The starting design is an antibody Fv that sits against a mostly helical surface of an antitermination regulator from Streptomyces. All structures and binding effects here are computed rather than measured, and may be mistaken.

Target sequence: MHSSRPQARFVKLSAAADRVSTTLEQAERSGLRRVLTSQAMIHMAEGALIVLGPMPTEDARRALADTARALNAHVHVVAEHVLNLVQGAAVPDSVFDELHRVLTRYRRDVPNDRSG

Starting design: VH: QVQLVQSGAEVKKPGASVKVSCKAFGYTFTSHRIHWVRQAPGQGLEWVGWIDPDLGAFNYAQKFQGRVTMTRDTSISTAYMELSRLRSDDTAVYYCARHRSSRLALDIWGQGTMVTVSS VL: DIQMTQSPSSVSASVGDRVTIACRASESISDALNWYQQRPGKAPQLLIYAASNLQSGVPSRFSGSGSGTDFTLTINSLQPEDFATYYCQQDRDYPTTFGGGTKLEIK

Predicted starting complex, target first:
């Protein structure tokens, strides 16, 4: 199961993973968004919510749809904002607030219900 | 210091439209949603909807869907509510109010604009 | 829509009295309940948000309590400026809805 040089192998694998992650992040932020379909952005945002909740895929899909409905916006617009949020970029207050309100329905430990 | 100042009273006939303005002072206009709430004479408060001045996103109560339009002009920190096909039961004071962050609580209110709809 | 029922619709009290105003939601709203004061001829002002949190600048004689469907606004030691109409508002679901109001009058 283990390699004969575990230290060097872990460093190589970590570096490769970092390069792949950086390339994917650049593709998400670059002009490739102009050529990507709205569905690709939606799937990436669902993936972010699945990890960060954590929550099942079905709940992540519903959360995006519910947030879009509350904002009277297309789901891909919400997805773009979710991707910005998880990358530490600013998002409009209404997007943050509505996402938080919707997520409270899926998890009782979402922060604003327990802020104090 | 932080305040919302609304346009003056309006008298309209049934079937007309009215557009009420709400100018923000003393805070970053694009950082808070603006809600519209109305109050018929001698009655309670009724939520009409909100607009996000940054995105232009909005949410209208179903009762007003198709008759209300909320807009803004960020260059002059001003929100607008337009209500069309007015009826006598639209007679009310219309308030704009600032959204307190993270909740739908309304922490700063305009002075109100009386809209009277009469034949 | 979530209906909010306030009681009583009016109450007469004297300066110095303790008054409680009730608000009931037609379904559970957790702590998503706000209270407003409206003096005659003026816009409403936020008193309490999230059931029990006092808005900045509001006197400590005001307090809110409750969770789920039943909520209470309490005013200890009434002052002359407290004679006004009080509204609750649920902010869990769209449309956000207000109670019918409670008018607090001087006895």
């Amino acid at each position: 199961m283990h390699s004969s040089r575990p230290q060097a192998r872990f460093v190589k694998l970590s570096a490769a993973a970092d390069r792949v992650s950086t390339t994917l992040e650049q593709a998400e932020r670059s002009g490739l968004r102009r050529v990507l379909t709205s569905q690709a952005m939606i799937h990436m945002a669902e993936g972010a919510l699945i990890v960060l909740g954590p929550m099942p895929t079905e709940d992540a899909r519903r959360a995006l749809a519910d947030t879009a409905r509350a904002l009277n916006a297309h789901v891909h617009v919400v997805a773009e904002h979710v991707l910005n949020l998880v990358q530490g970029a600013a998002v409009p207050d209404s997007v943050f607030d509505e996402l938080h309100r919707v997520l409270t329905r899926y998890r009782r430990d979402v922060p604003n219900d327990r802020s104090g | 210091q932080v305040q919302l100042v609304q346009s003056g009273a309006e008298v309209k006939k049934p079937g007309a439209s009215v557009k009420v303005s709400c100018k923000a002072f003393g805070y970053t206009f694009t950082s808070h949603r603006i809600h519209w709430v109305r109050q018929a004479p001698g009655q309670g408060l009724e939520w009409v909807g909100w607009i996000d001045p940054d995105l232009g996103a909005f949410n209208y109560a179903q009762k007003f869907q198709g008759r209300v339009t909320m807009t803004r002009d960020t260059s002059i920190s001003t929100a607008y509510m337009e209500l069309s096909r007015l009826r006598s039961d639209d007679t009310a004071v219309y308030y704009c109010a600032r959204h307190r962050s993270s909740r739908l609580a309304l922490d700063i209110w305009g002075q109100g604009t009386m809209v009277t709809v009469s034949s | 829509d979530i209906q909010m029922t306030q009681s009583p619709s009016s109450v007469s009290a004297s300066v110095g009295d303790r008054v409680t105003i009730a608000c009931r939601a037609s379904e559970s709203i957790s702590d998503a309940l706000n209270w407003y004061q409206q003096r005659p001829g003026k816009a409403p002002q936020l008193l309490i948000y999230a059931a029990s949190n006092l808005q900045s600048g509001v006197p400590s004689r005001f307090s809110g309590s409750g969770s789920g469907t039943d909520f209470t606004l309490t005013i200890n030691s009434l002052q002359p400026e407290d004679f006004a109409t009080y509204y609750c508002q649920q902010d869990r679901d769209y449309p956000t809805t207000f109670g019918g109001g409670t008018k607090l009058e001087i006895k």

Binder residues are marked HC (heavy chain) or LC (light chain), and unmarked residues belong to the target. Numbering is sequential along each chain and follows no antibody scheme.

HC Arg33 forms salt bridges with Asp97 and Glu98, while CDR-H2 lies across Ala70, Leu71, Asn72, Pro92 and Ser94. CDR-H3 reaches Asp97 and Arg101. In CDR-L3, LC Tyr94 hydrogen-bonds to Glu98 and LC Asp93 pairs with Arg105. This design is the first baseline, the running best against which each variant is ranked.

Round 1 tests HC F58Q + HC S102R + LC D91P. Beforehand, HC Phe58 rests on Asn72, the HC Ser102 backbone hydrogen-bonds to Asp97, and LC Asp91 grazes Arg101. With these substitutions in place, the binder is predicted to bind better, and it becomes the baseline.

The pose shifts. HC Arg102 keeps the backbone bond and adds contact with Phe96, HC Gln58 brushes Ala70, and LC Pro91 still only grazes Arg101. Arginine's reach and proline's rigidity may both help, but this round cannot separate them.

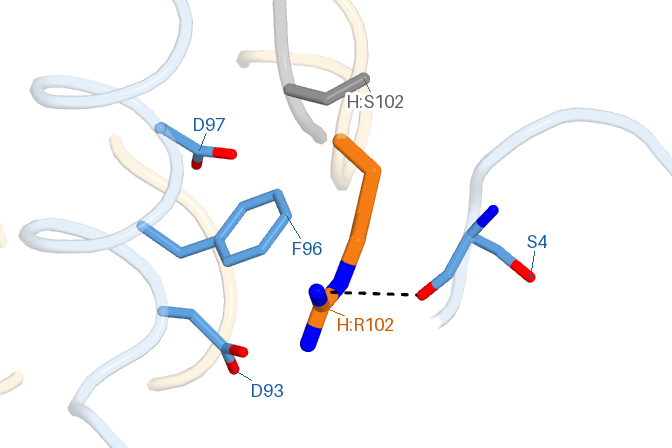
HC S102R near Phe96 and Asp97, with the old binder laid onto the new pose, the old side chain gray, the new one orange and target residues blue. In every panel, a dashed line is a polar contact in that particular model; the text goes by what most predictions agree on, which may be fewer bonds.

Round 2 tests HC R33I + HC H99E + HC R102W. In the baseline, HC Arg33 bonds to Ser94 and Glu98, HC His99 lies against Asp97, and HC Arg102 meets Phe96 and Asp97. If these changes are introduced, the computed verdict is severe impairment. No reliable pose emerges. Removing two positive charges and adding a negative one probably suits this acidic patch poorly.

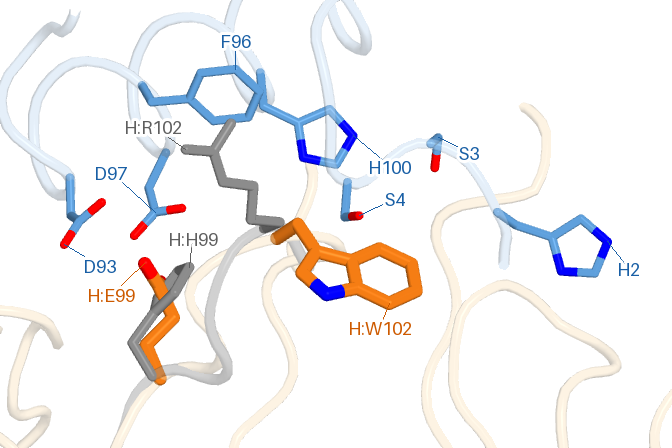
HC R102W and HC H99E, overlaid on the baseline pose near Phe96, Asp97 and His100.

Round 3 tests HC R102M + LC R92P + LC Y94H. HC Arg102 contacts Phe96 and Asp97, LC Arg92 touches Thr104 and Arg105 and bonds through its backbone to Arg101, and LC Tyr94 hydrogen-bonds to Glu98 and Arg101. The prediction labels this set strongly affinity-reducing. The binder cannot be placed with confidence. Proline may distort CDR-L3, and histidine may fall short of tyrosine's partners.

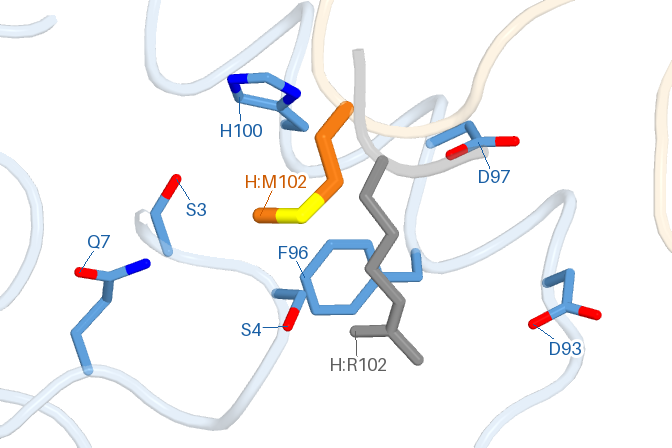
HC R102M, overlaid on the baseline pose near Phe96, Asp97 and His100.

Round 4 tests HC R33Y + HC W50L + LC P91Y. HC Arg33 holds Ser94 and Glu98, HC Trp50 lightly touches Ala70, Leu71 and Glu98, and LC Pro91 skims Arg101. The expectation is that this combination greatly weakens binding. The pose is uncertain. Tyrosine cannot replace the salt bridge to Glu98, though any of the three changes could contribute.

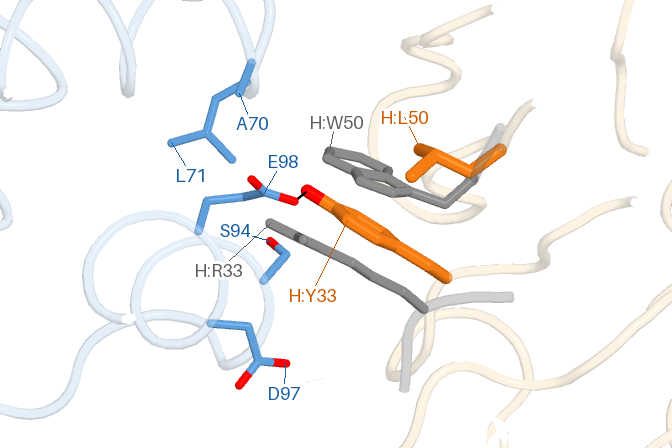
HC R33Y and HC W50L near Leu71, Ser94, Asp97 and Glu98.

Round 5 tests LC P91D alone, restoring the starting residue where proline scarcely reaches Arg101. In modelled binding, this variant is greatly impaired. Aspartate makes the same faint contact, but the pose shifts and HC Arg33 loses its hydrogen bonds to Ser94. Proline therefore matters in this baseline, perhaps by shaping CDR-L3. A residue can influence an interface while hardly touching the target.

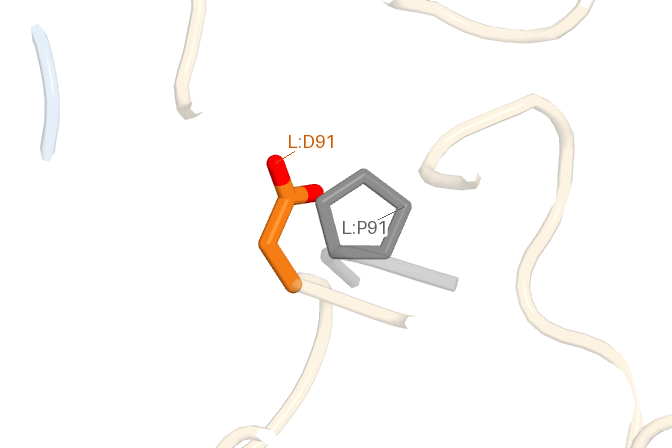
LC P91D, with no target residue close enough to be drawn.

Round 6 tests HC L55A, at a leucine in light contact with Pro92, Ser94 and Val95. With alanine in place, the binder is predicted to bind far worse. No dependable pose results. Leucine may shield a small nonpolar patch or support CDR-H2, but its slight contacts do not explain so large a loss.

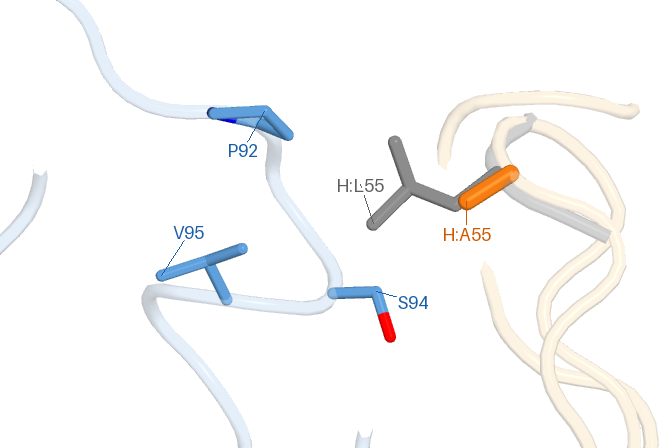
HC L55A, overlaid on the baseline pose near Pro92, Ser94 and Val95.

Round 7 tests HC R33T, replacing the arginine that hydrogen-bonds to Ser94 and pairs with Glu98. If threonine is introduced, the computed verdict is a large impairment. The binder again lacks a trustworthy pose. This substitution isolates HC Arg33, whose length and positive charge are probably both needed to engage the acidic helix.

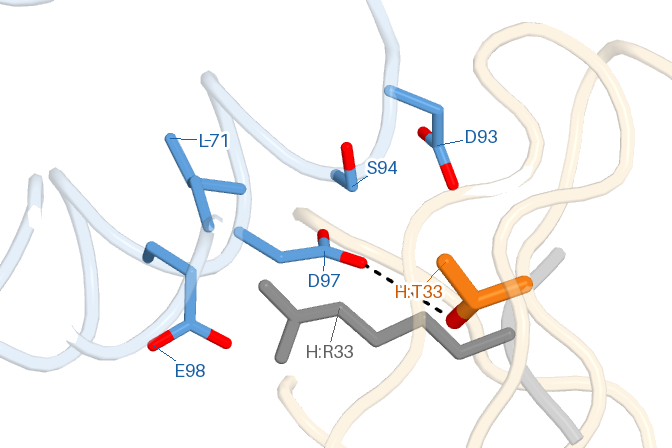
HC R33T near Ser94, Asp97 and Glu98.

Round 8 tests HC D52S, at an aspartate that lies against Ser94 and hydrogen-bonds to it. The prediction labels the substitution affinity-enhancing, and it joins the baseline.

HC Ser52 only brushes Ser94, but HC Asp54 now bonds to the Ser94 backbone, and the HC Gln58 backbone bonds to Asn72. The smaller, neutral side chain may let the rest of the loop settle against the target.

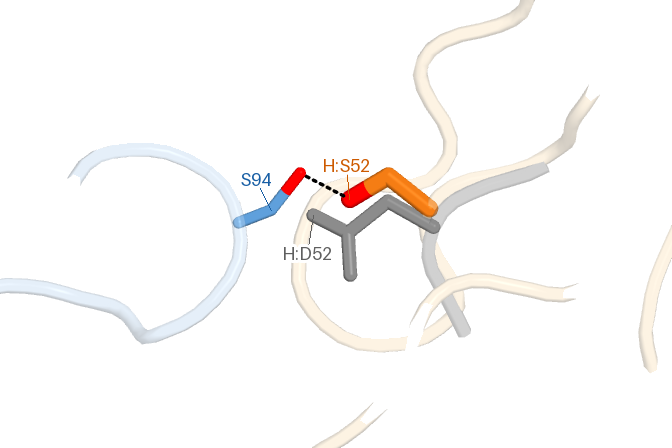
HC D52S beside Ser94.

Round 9 tests HC S52D + HC A57Y + HC Q58F. HC Ser52 grazes Ser94, HC Ala57 rests on Leu71, and the HC Gln58 backbone bonds to Asn72. The expectation is that this set strengthens binding, and all three substitutions are carried forward.

In a shifted pose, HC Tyr57 spreads over Leu71, Ala73, Val77 and Val95 and hydrogen-bonds to His81. The restored HC Asp52 and HC Phe58 regain their starting contacts, while HC Arg33 gives up its hydrogen bonds to Ser94. A ring with a polar tip suits a nonpolar patch edged by histidine, although no variant isolates its contribution.

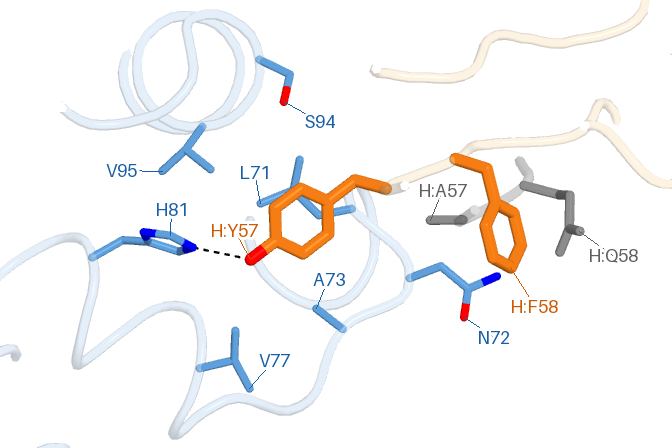
HC A57Y and HC Q58F near Leu71, Asn72, Ala73, Val77, His81 and Val95.

Round 10 tests HC S31T + LC D31E + LC Y94F. HC Ser31 just reaches Asp93, LC Asp31 has no lasting contact, and LC Tyr94 lies against Ala70, Glu98 and Arg101, hydrogen-bonding to Glu98. In modelled binding, the variant is severely impaired.

The first two positions make essentially the same contacts as before, but LC Phe94 retains only packing against Glu98. HC Arg102 also loses its bond to Asp97, though HC Ser101 gains one. The missing tyrosine hydroxyl is a plausible cause, but it is not tested alone.

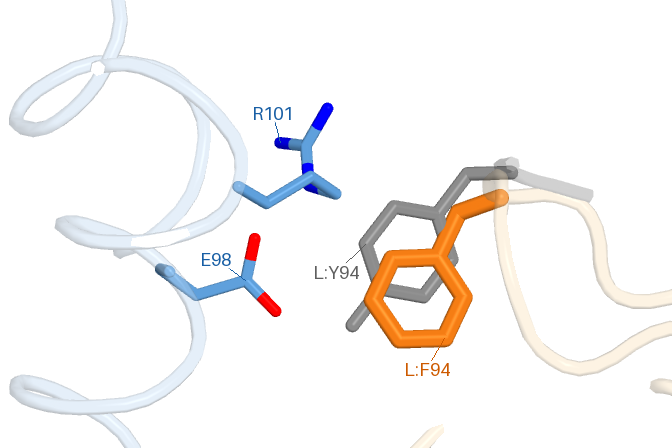
LC Y94F near Glu98 and Arg101, with the old binder laid onto the new pose.

Round 11 tests HC F58L + LC Y49Q + LC P91Q. HC Phe58 leans on Asn72, the framework residue LC Tyr49 makes no consistent contact, and LC Pro91 grazes Arg101. With these in place, the binder is predicted to bind worse. HC Leu58 only skims Ala70, Leu71 and Asn72, and HC Tyr57 loses Val77, while contacts at both LC positions are unchanged. Looser CDR-H2 packing and a more flexible CDR-L3 could each contribute.

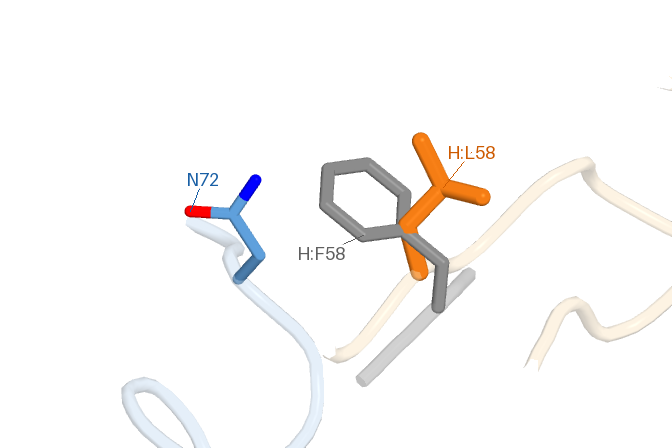
HC F58L beside Asn72.

Round 12 tests LC A32P + LC P91V + LC Y94D. LC Ala32 has no stable contact, LC Pro91 brushes Arg101, and LC Tyr94 engages Ala70, Glu98 and Arg101. If these are introduced, the computed verdict is major impairment. No convincing pose is found. Aspartate would put a negative charge near Glu98 in place of a ring, and the proline changes may reshape both loops.

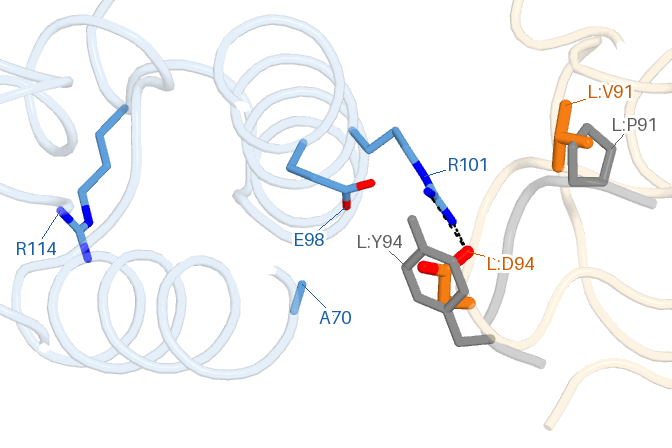
LC Y94D and LC P91V near Ala70, Glu98 and Arg101.

Round 13 tests HC D54N + HC Y57D + LC D93T. HC Asp54 sits against Pro92, HC Tyr57 covers the Leu71 patch and bonds to His81, and LC Asp93 pairs with Arg105. The prediction labels this set sharply affinity-reducing. The pose is unresolved, but placing a charge on a nonpolar surface and removing a salt bridge are both likely costs.

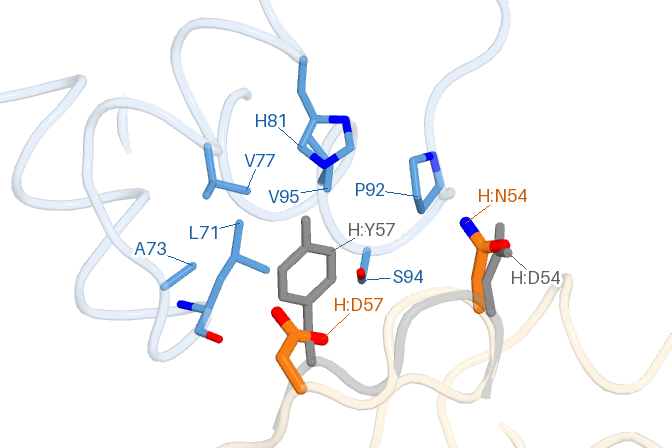
HC Y57D and HC D54N, overlaid on the baseline pose near Leu71, Val77, His81 and Pro92.

Round 14 tests HC F58T + HC R102S + LC R92L. HC Phe58 rests on Asn72, and the backbones of HC Arg102 and LC Arg92 bond to Asp97 and Arg101, respectively. LC Arg92 also lies near the like-charged Arg105. The expectation is that this set weakens binding.

Both backbone bonds survive, and LC Leu92 settles against Thr104 and Arg105. However, the pose shifts, HC Thr58 merely grazes Ala70, HC Asp52 loses its bond to Ser94, and HC Tyr57 leaves Ala73. These losses may outweigh any relief of charge repulsion.

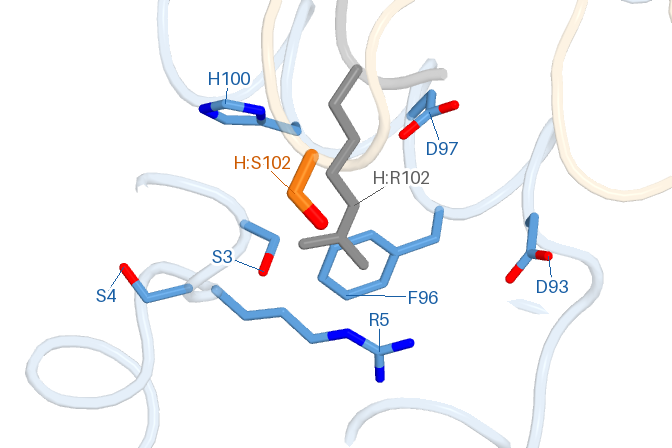
HC R102S near Asp93, Phe96 and Asp97.

The best design is the round 9 variant, which differs from the start by HC A57Y + HC S102R + LC D91P. It is predicted to bind far better than the start, with moderate confidence in the modelled interface.

Final design: VH: QVQLVQSGAEVKKPGASVKVSCKAFGYTFTSHRIHWVRQAPGQGLEWVGWIDPDLGYFNYAQKFQGRVTMTRDTSISTAYMELSRLRSDDTAVYYCARHRSRRLALDIWGQGTMVTVSS VL: DIQMTQSPSSVSASVGDRVTIACRASESISDALNWYQQRPGKAPQLLIYAASNLQSGVPSRFSGSGSGTDFTLTINSLQPEDFATYYCQQPRDYPTTFGGGTKLEIK

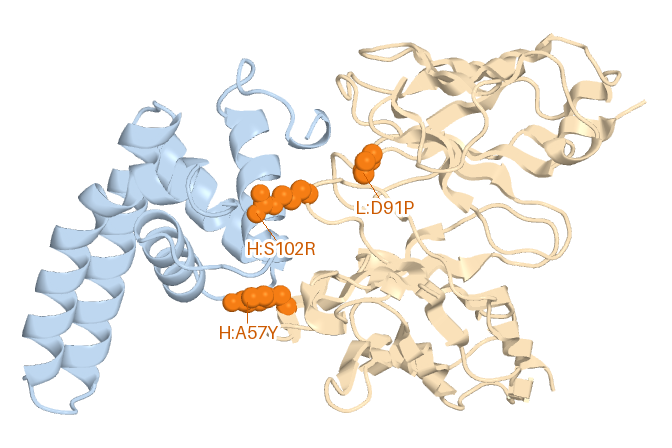
The whole final complex, with the target pale blue, the binder pale orange and the side chains that differ from the start as orange spheres.

For this target, the predictions favor a long, positive side chain at HC 33 facing Asp97 and Glu98, leucine at HC 55 beside Pro92, and proline at LC 91. Single substitutions support each of these. HC 52 is more accommodating: serine ranks above aspartate when tested alone, yet the best design carries aspartate.

On the weaker evidence of combined substitutions, the predictions favor tyrosine at HC 57 over the nonpolar patch by His81, and tyrosine at LC 94 against Glu98. They also lean toward phenylalanine at HC 58, arginine at HC 102, and aspartate at LC 93 opposite Arg105. They argue against shortening HC Arg33 or HC Leu55, replacing LC Pro91, removing the LC Tyr94 hydroxyl, or adding negative charge beside Asp97, Glu98 or the Leu71 patch.